Side-chain changes in a nanobody against a peptidase M15A domain protein

The target, a peptidase M15A C-terminal domain-containing protein from a marine sediment metagenome: MTYLEFCLAIRELQMSARFSVTSWWRSPERNKKVGGVGNSWHLCGRGLDVIPDTDEDRAEILRLAPILDLEVINEGDHLHLEPKK

The starting nanobody: QVQLVESGGGLVQPGGSLRLSCAASGSSFNALVQGWYRQAPGKQRELVAHITLLGRLIYADSVKGRFTISRDNAKNTVYLQMNSLKPEDTAVYYCNEVRFRRFGGKPLSDDDYDSWGQGTQVTVSS

Here is the predicted structure of the unmutated complex.
């Protein structure tokens, strides 16, 4: 999945679910500071951390993300979106 | 409600080609993803190909380079061109449409987030 394809997938998701972005692009220095892995998708702009507005929006993200070729990882206080392997 | 009707299945020799069609009727303005799944006897249904609202194409690894999904919005029809068919492609092929739960920021009252066709048999036999 390219950067453009990732952006389109997020746009498609946004059409059906409401969420706020809490992290997107990270510099290597910032990535280390927040405990990110060395090959983090945030380093190339294809990793996105979001907070759903409601439980219904959360359910919609979980339903649609795999269909849109995205992986969803629950990180406790937010959801992490990245390209499906 | 959206009704999906597949056509174009049949019996074909290995290396042959088929083109499946899926005609949608009814309201499909909230379609996010349209595509094809398949199910062989005794196996789970698996993704074959998707085309998204914004035109992204998603293929299963097993069909990449052999199958091509396309859409004709004027005819409300999605196609699957299947080339270089193999015996392992033998399955019932189902057309599928995944809908938004919301569209344009408005909740939709539709109980059915997915629509499925009746299936069309594809048999690849030497």
């Amino acid at each position: 999945m390219t950067y453009l394809e990732f952006c389109l997938a997020i746009r498609e998701l946004q059409m059906s679910a409401r969420f706020s972005v809490t992290s997107w692009w990270r510099s290597p220095e910032r990535n280390k500071k927040v405990g990110g892995v060395g090959n983090s998708w945030h380093l190339c702009g294809r990793g996105l951390d979001v907070i759903p507005d409601t439980d219904e929006d959360r359910a919609e993200i979980l339903r649609l993300a795999p269909i849109l070729d995205l992986e969803v990882i629950n990180e406790g206080d937010h959801l992490h979106l990245e390209p499906k392997k | 409600q959206v009704q999906l009707v597949e056509s174009g299945g049949g019996l074909v020799q290995p290396g042959g080609s088929l083109r499946l069609s899926c005609a949608a009727s009814g309201s499909s303005f909230n379609a996010l993803v349209q595509g094809w799944y398949r199910q062989a006897p005794g196996k789970q249904r698996e993704l074959v190909a998707h085309i998204t609202l914004l035109g992204r194409l998603i293929y299963a690894d097993s069909v990449k380079g052999r199958f091509t999904i396309s859409r004709d919005n004027a005819k409300n029809t999605v196609y699957l061109q299947m080339n270089s068919l193999k015996p392992e492609d033998t399955a019932v092929y189902y057309c599928n449409e995944v809908r938004f739960r919301r569209f344009g920021g408005k909740p939709l009252s539709d109980d059915d987030y997915d629509s499925w066709g009746q299936g069309t048999q594809v048999t690849v036999s030497s």

The site lay mainly on target helices, spanning E5 to S16 and E60 to L68, and mixed acidic side chains with hydrophobic ones. All three nanobody CDR loops touched it. Residues are numbered sequentially along each chain, not by an antibody scheme. Every structure and binding outcome here was computed, and none was measured.

Each mutant was built on and compared with the reference, the best design so far. Changed residues always belong to the nanobody.

The first mutant was T52->I + F100->W. In CDR2, T52 had hydrogen-bonded to target E12, while F100 in CDR3 had rested on target M15 and S16. Predicted affinity was far lower. No reliable pose emerged. Isoleucine lacks the hydroxyl that suits E12, and tryptophan may have been too large, so either could be responsible.

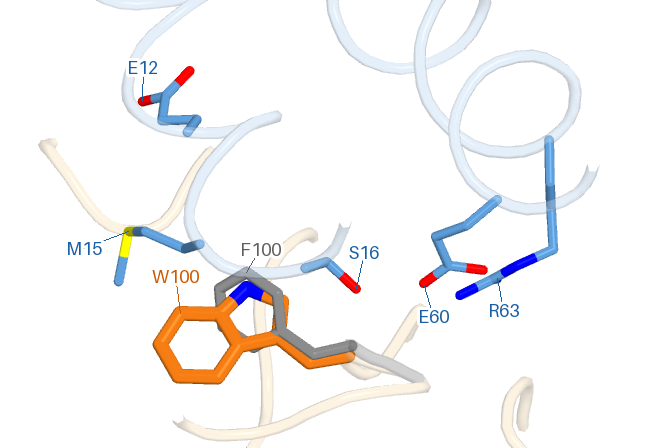
F100->W near target E12, M15 and S16, with the old side chain gray, the new one orange and target residues blue. Only one of the repeated predictions is pictured each time, with dashes for its possible hydrogen bonds; the text counts only contacts that most of the models share.

F100->Y + G105->P altered the same phenylalanine and a CDR3 glycine that grazed target R18. The pair was predicted to be severely damaging. The model could not place it confidently. A larger ring may have crowded the site, or proline may have blocked a bend that glycine allowed.

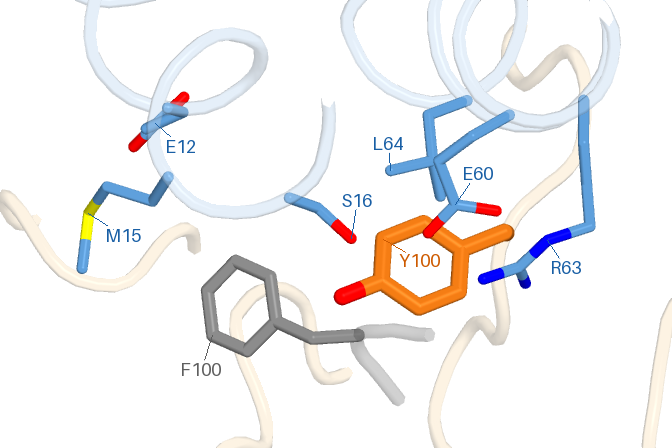
F100->Y laid onto the earlier design's pose, near target M15, S16 and L64.

Next came V33->M + R56->L. V33 in CDR1 had touched target I67. R56 in CDR2 had lain along target E5, L8 and A9, with a salt bridge to E12 and a hydrogen bond to the L68 backbone. Predicted affinity was about the same. M33 still met I67, L56 kept only E5 and A9, and nanobody L32 lost target L68. The salt bridge therefore seemed dispensable, at least alongside M33.

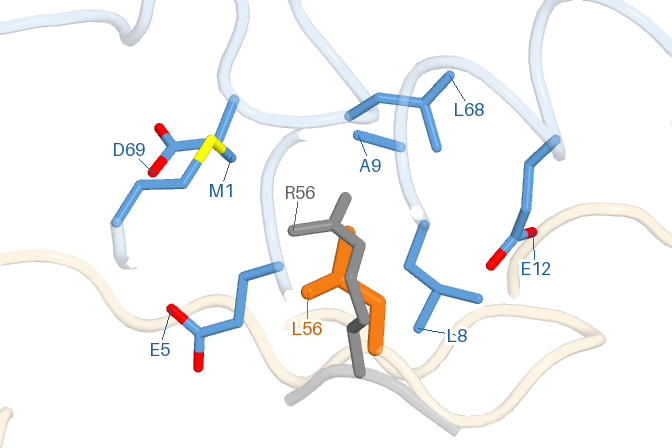
R56->L among target E5, L8, A9, E12 and L68.

R56->W + R99->Y replaced that arginine and one in CDR3 whose backbone hydrogen-bonded to target R63. This mutant was predicted to bind more weakly. Its placement was uncertain, and either new ring might have been hard to accommodate.

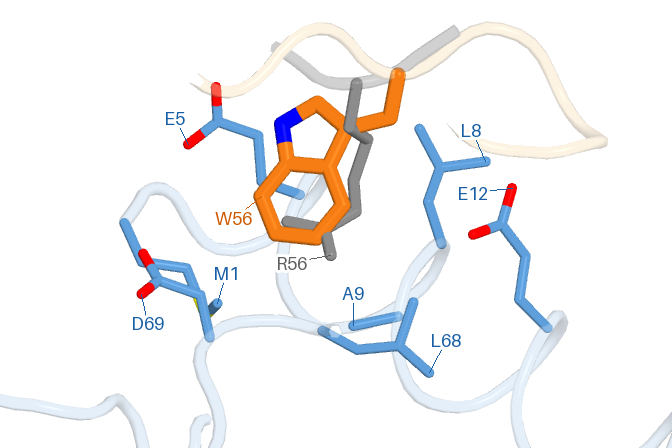
R56->W beside target E5, L8, A9 and E12.

L54->P changed a CDR2 leucine that lay against target R11 and E12 and hydrogen-bonded to E12 through its backbone. Predicted affinity fell. There was no dependable pose, but proline has no backbone NH to donate and may also have distorted the loop.

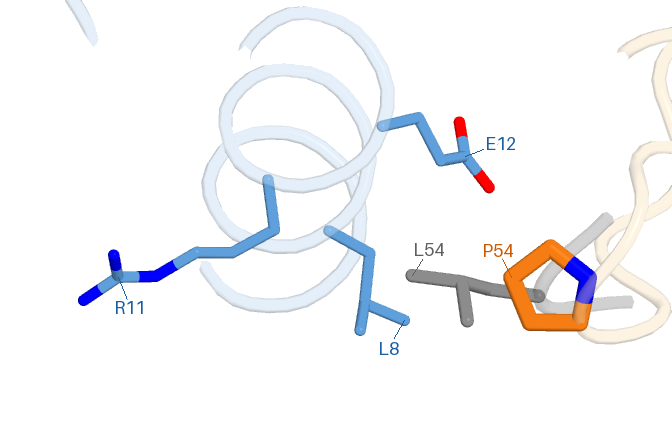
L54->P with target L8, R11 and E12.

V33->M + R101->S paired the valine on target I67 with a CDR3 arginine. R101 had made backbone hydrogen bonds to target S16 and E60 and a salt bridge to E60, while sitting near the like-charged R63. The combination was predicted to be damaging. No convincing complex was found. Since M33 had been tolerated in another pairing, suspicion fell on serine, which is short and uncharged.

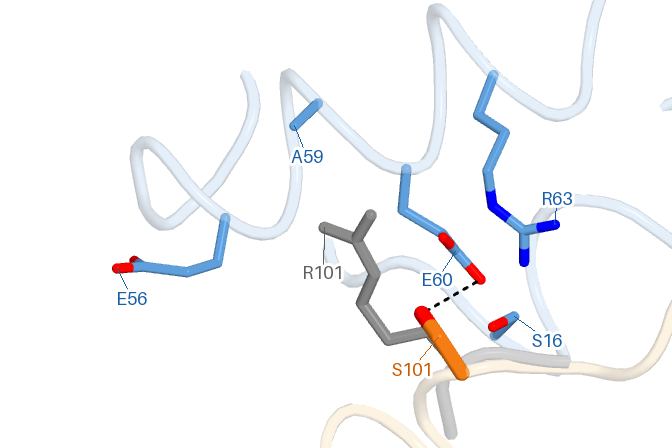
R101->S near target S16, E60 and R63.

In R56->Y + Y113->F, the arginine bridging to target E12 changed along with a CDR3 tyrosine resting on target R63. Weaker binding was predicted. The pose was unresolved. A ring at 56 was again a suspect, although the lost hydroxyl at 113 could also have mattered.

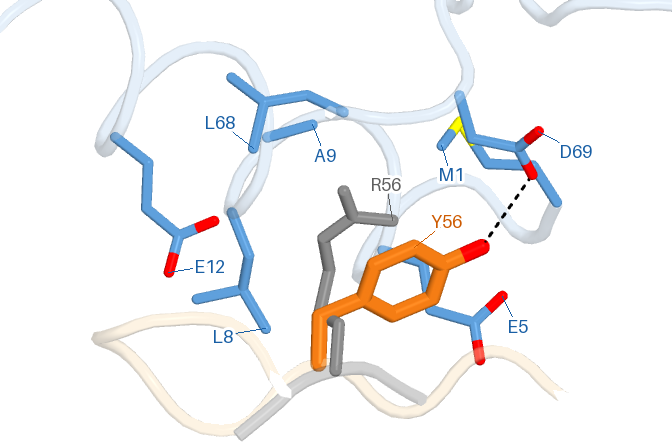
R56->Y among target E5, L8, A9, E12 and L68.

R101->K + D114->E kept both charges, at the arginine paired with target E60 and a CDR3 aspartate that brushed target R63. The changes were predicted to be tolerated. K101 kept the backbone bond to E60 and lay against E60 and R63, without the salt bridge or the S16 bond. E114 made no lasting contact, and nanobody G104 gained a backbone hydrogen bond with target M15. A long, basic side chain apparently sufficed at 101.

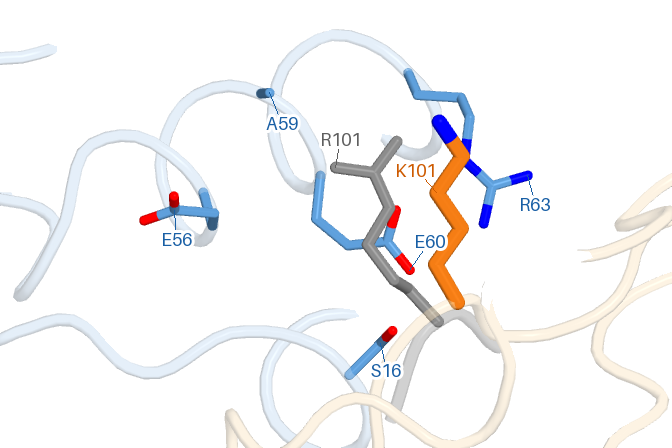
R101->K with target S16, E60 and R63.

D114->T removed the charge from that lightly touching aspartate. Predicted affinity hardly moved. T114 had no persistent contact, nanobody L54 gained target L8, and R101 no longer sat close to target R63. Position 114 seemed peripheral.

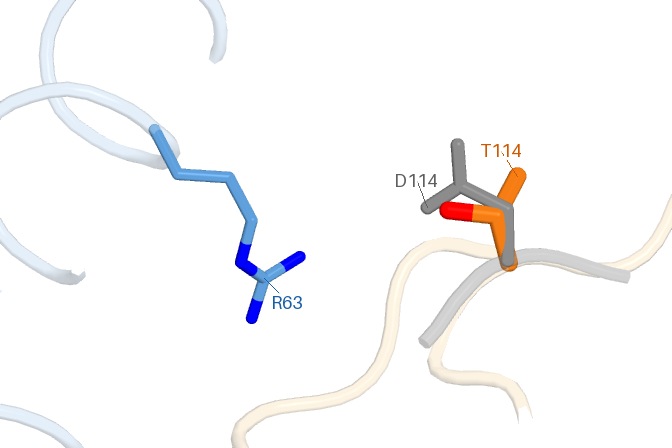
D114->T and target R63.

H50->N replaced a CDR2 histidine that only skimmed target I67. The mutant was predicted to bind more tightly and became the reference. N50 touched I67 just as lightly, while nanobody L54 gained target L8 and L32 lost target L68. Both shifts had also appeared in neutral mutants, so the contacts did not explain the gain.

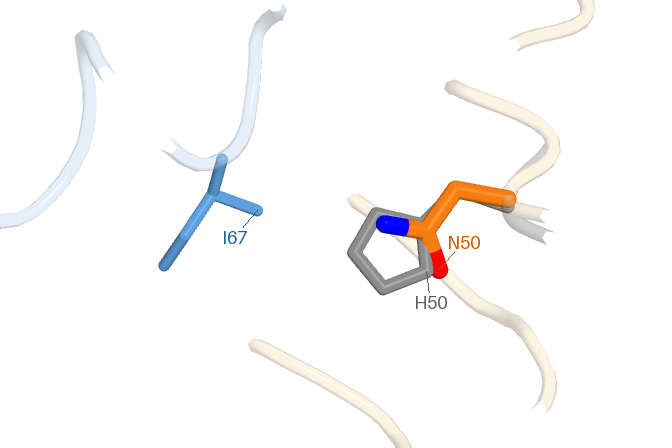
H50->N beside target I67.

R101->M + R102->D removed neighboring positive charges from CDR3. In this reference, R101 lay on target E60 with backbone bonds to S16 and E60, and R102 touched target S16 and formed a salt bridge with D57. Predicted affinity dropped sharply. No trustworthy pose remained. Aspartate was plausibly repelled by the acidic patch of target E56, D57 and E60, though methionine may have contributed.

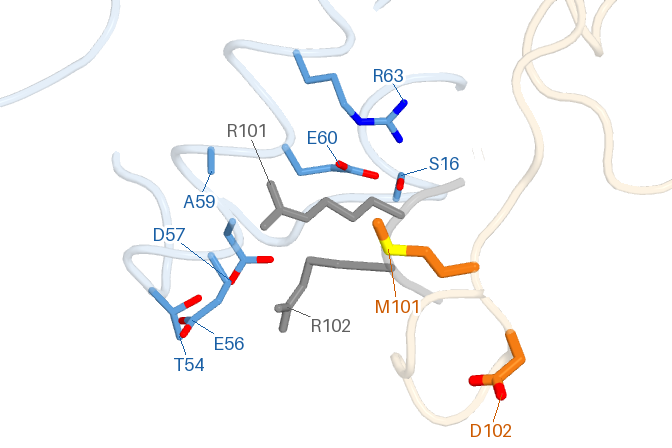
R101->M + R102->D laid onto the earlier design's pose, near target E56, D57 and E60.

F100->P + R102->Y changed the phenylalanine on target M15 and S16 and the arginine paired with target D57. The pair was predicted to be advantageous and was carried forward with N50. P100 touched only S16, and Y102 lay against target E56. Proline may have steadied the loop while tyrosine supplied a broad contact, but their effects were not separated. Neither the ring at 100 nor the charge at 102 was essential.

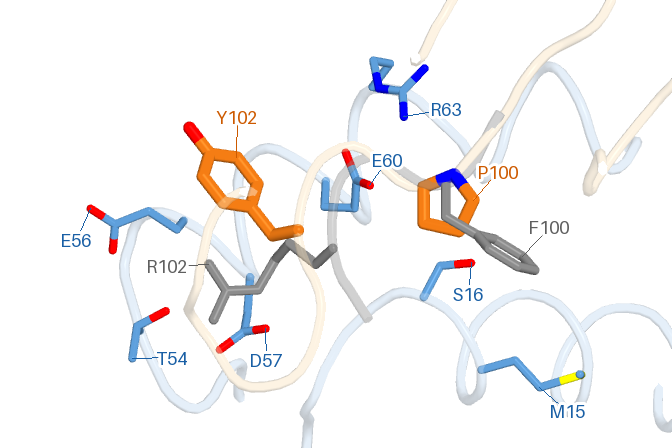
F100->P + R102->Y with target M15, S16, E56 and D57.

F103->Y added a hydroxyl to a CDR3 ring with no stable target contact. Predicted binding was essentially unchanged. Y103 found no partner either, which probably left the hydroxyl facing solvent.

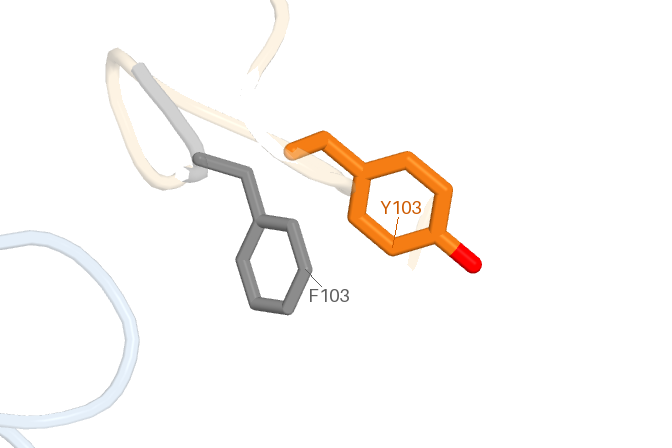
F103->Y with the old binder laid onto the new pose and no target residue near enough to draw.

L53->I + D114->N combined a CDR2 leucine on target M15 with the aspartate that now made no regular contact. Predicted affinity was higher, making this the new reference. I53 stayed on M15, and N114 stayed clear of the target. Nanobody R56 gained packing against target E12, L54 lost its backbone bond to E12, and R101 was no longer close to target R63. Isoleucine's branched shape may have reseated CDR2, although a contribution from N114 could not be excluded.

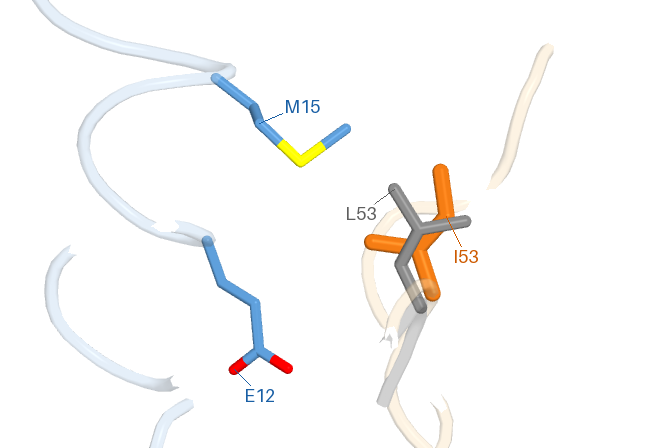
L53->I next to target E12 and M15.

R56->W was then made alone. The arginine had packed against target E5, L8, A9 and E12, keeping its salt bridge and its bond to the L68 backbone. This change was predicted to be highly damaging. The model settled on no confident arrangement. Because leucine had been tolerated earlier, the bulk and rigidity of the ring seemed a likelier cause than lost charge alone.

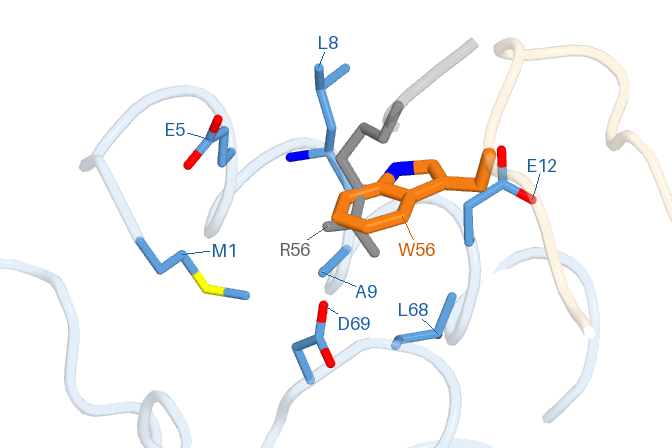
R56->W with target E5, L8, A9, E12 and L68.

T52->S + V98->I trimmed the threonine bonded to target E12 and enlarged a CDR3 valine on target I67. The mutant was predicted to bind more weakly. S52 kept the hydrogen bond but lost the packing, and I98 only grazed target R63, L64 and I67. Nanobody L54 regained its backbone bond to E12, yet looser packing at one or both changed positions apparently outweighed it.

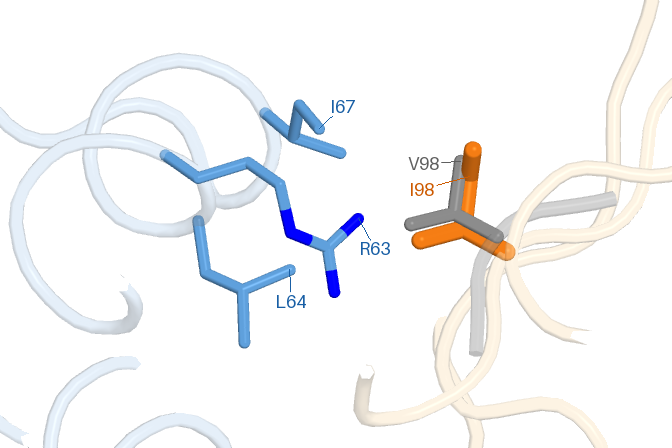
V98->I facing target R63, L64 and I67.

F103->Y was tried on the current reference, where F103 lay against target M15 and S16. It was again predicted to be tolerated, with no gain. Y103 made no consistent contact, suggesting that the ring's packing contributed little.

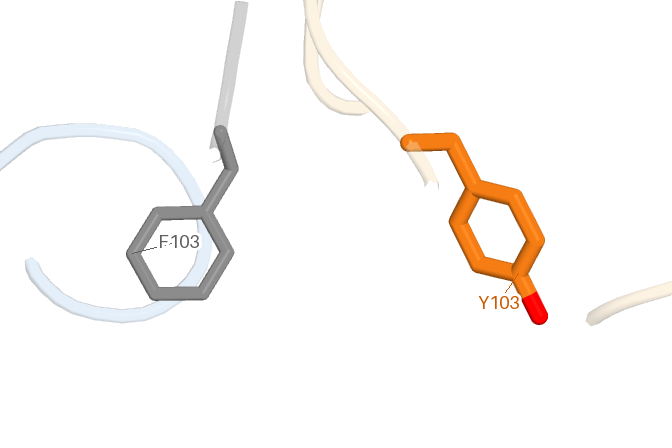
F103->Y, the old binder laid onto the new pose, with no target residue within drawing range.

The best design carried H50->N + L53->I + F100->P + R102->Y + D114->N. Its predicted affinity was far higher than that of the starting nanobody, and its modelled interface was moderately confident.

Its sequence: QVQLVESGGGLVQPGGSLRLSCAASGSSFNALVQGWYRQAPGKQRELVANITILGRLIYADSVKGRFTISRDNAKNTVYLQMNSLKPEDTAVYYCNEVRPRYFGGKPLSDDDYNSWGQGTQVTVSS

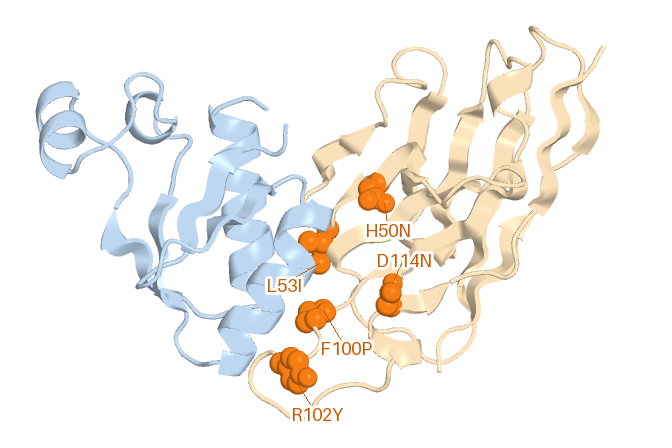
The final complex, with the target pale blue, the nanobody pale orange and side chains that differ from the start as orange spheres.

For this target, the predictions favored a CDR2 fitted closely around target E12: threonine at 52 for both a hydrogen bond and packing, isoleucine at 53 on target M15, leucine at 54, and a non-aromatic chain, arginine or possibly leucine, at 56. Asparagine was preferred to histidine at 50. Nanobody L32, V33, I58 and V98 covered the hydrophobic surface around target L64, I67 and L68. In CDR3, the predictions favored proline at 100 together with tyrosine at 102, and a long, basic residue at 101 by target E60, with R99 and Y113 meeting target R63. Positions 103 and 114 were permissive.

The clearest changes to avoid, by prediction, were tryptophan at 56 and proline at 54. Evidence from paired changes also argued against tyrosine at 56, larger rings at 100, losing the hydroxyl or methyl at 52, and an acidic residue at 102 facing the target's acidic patch.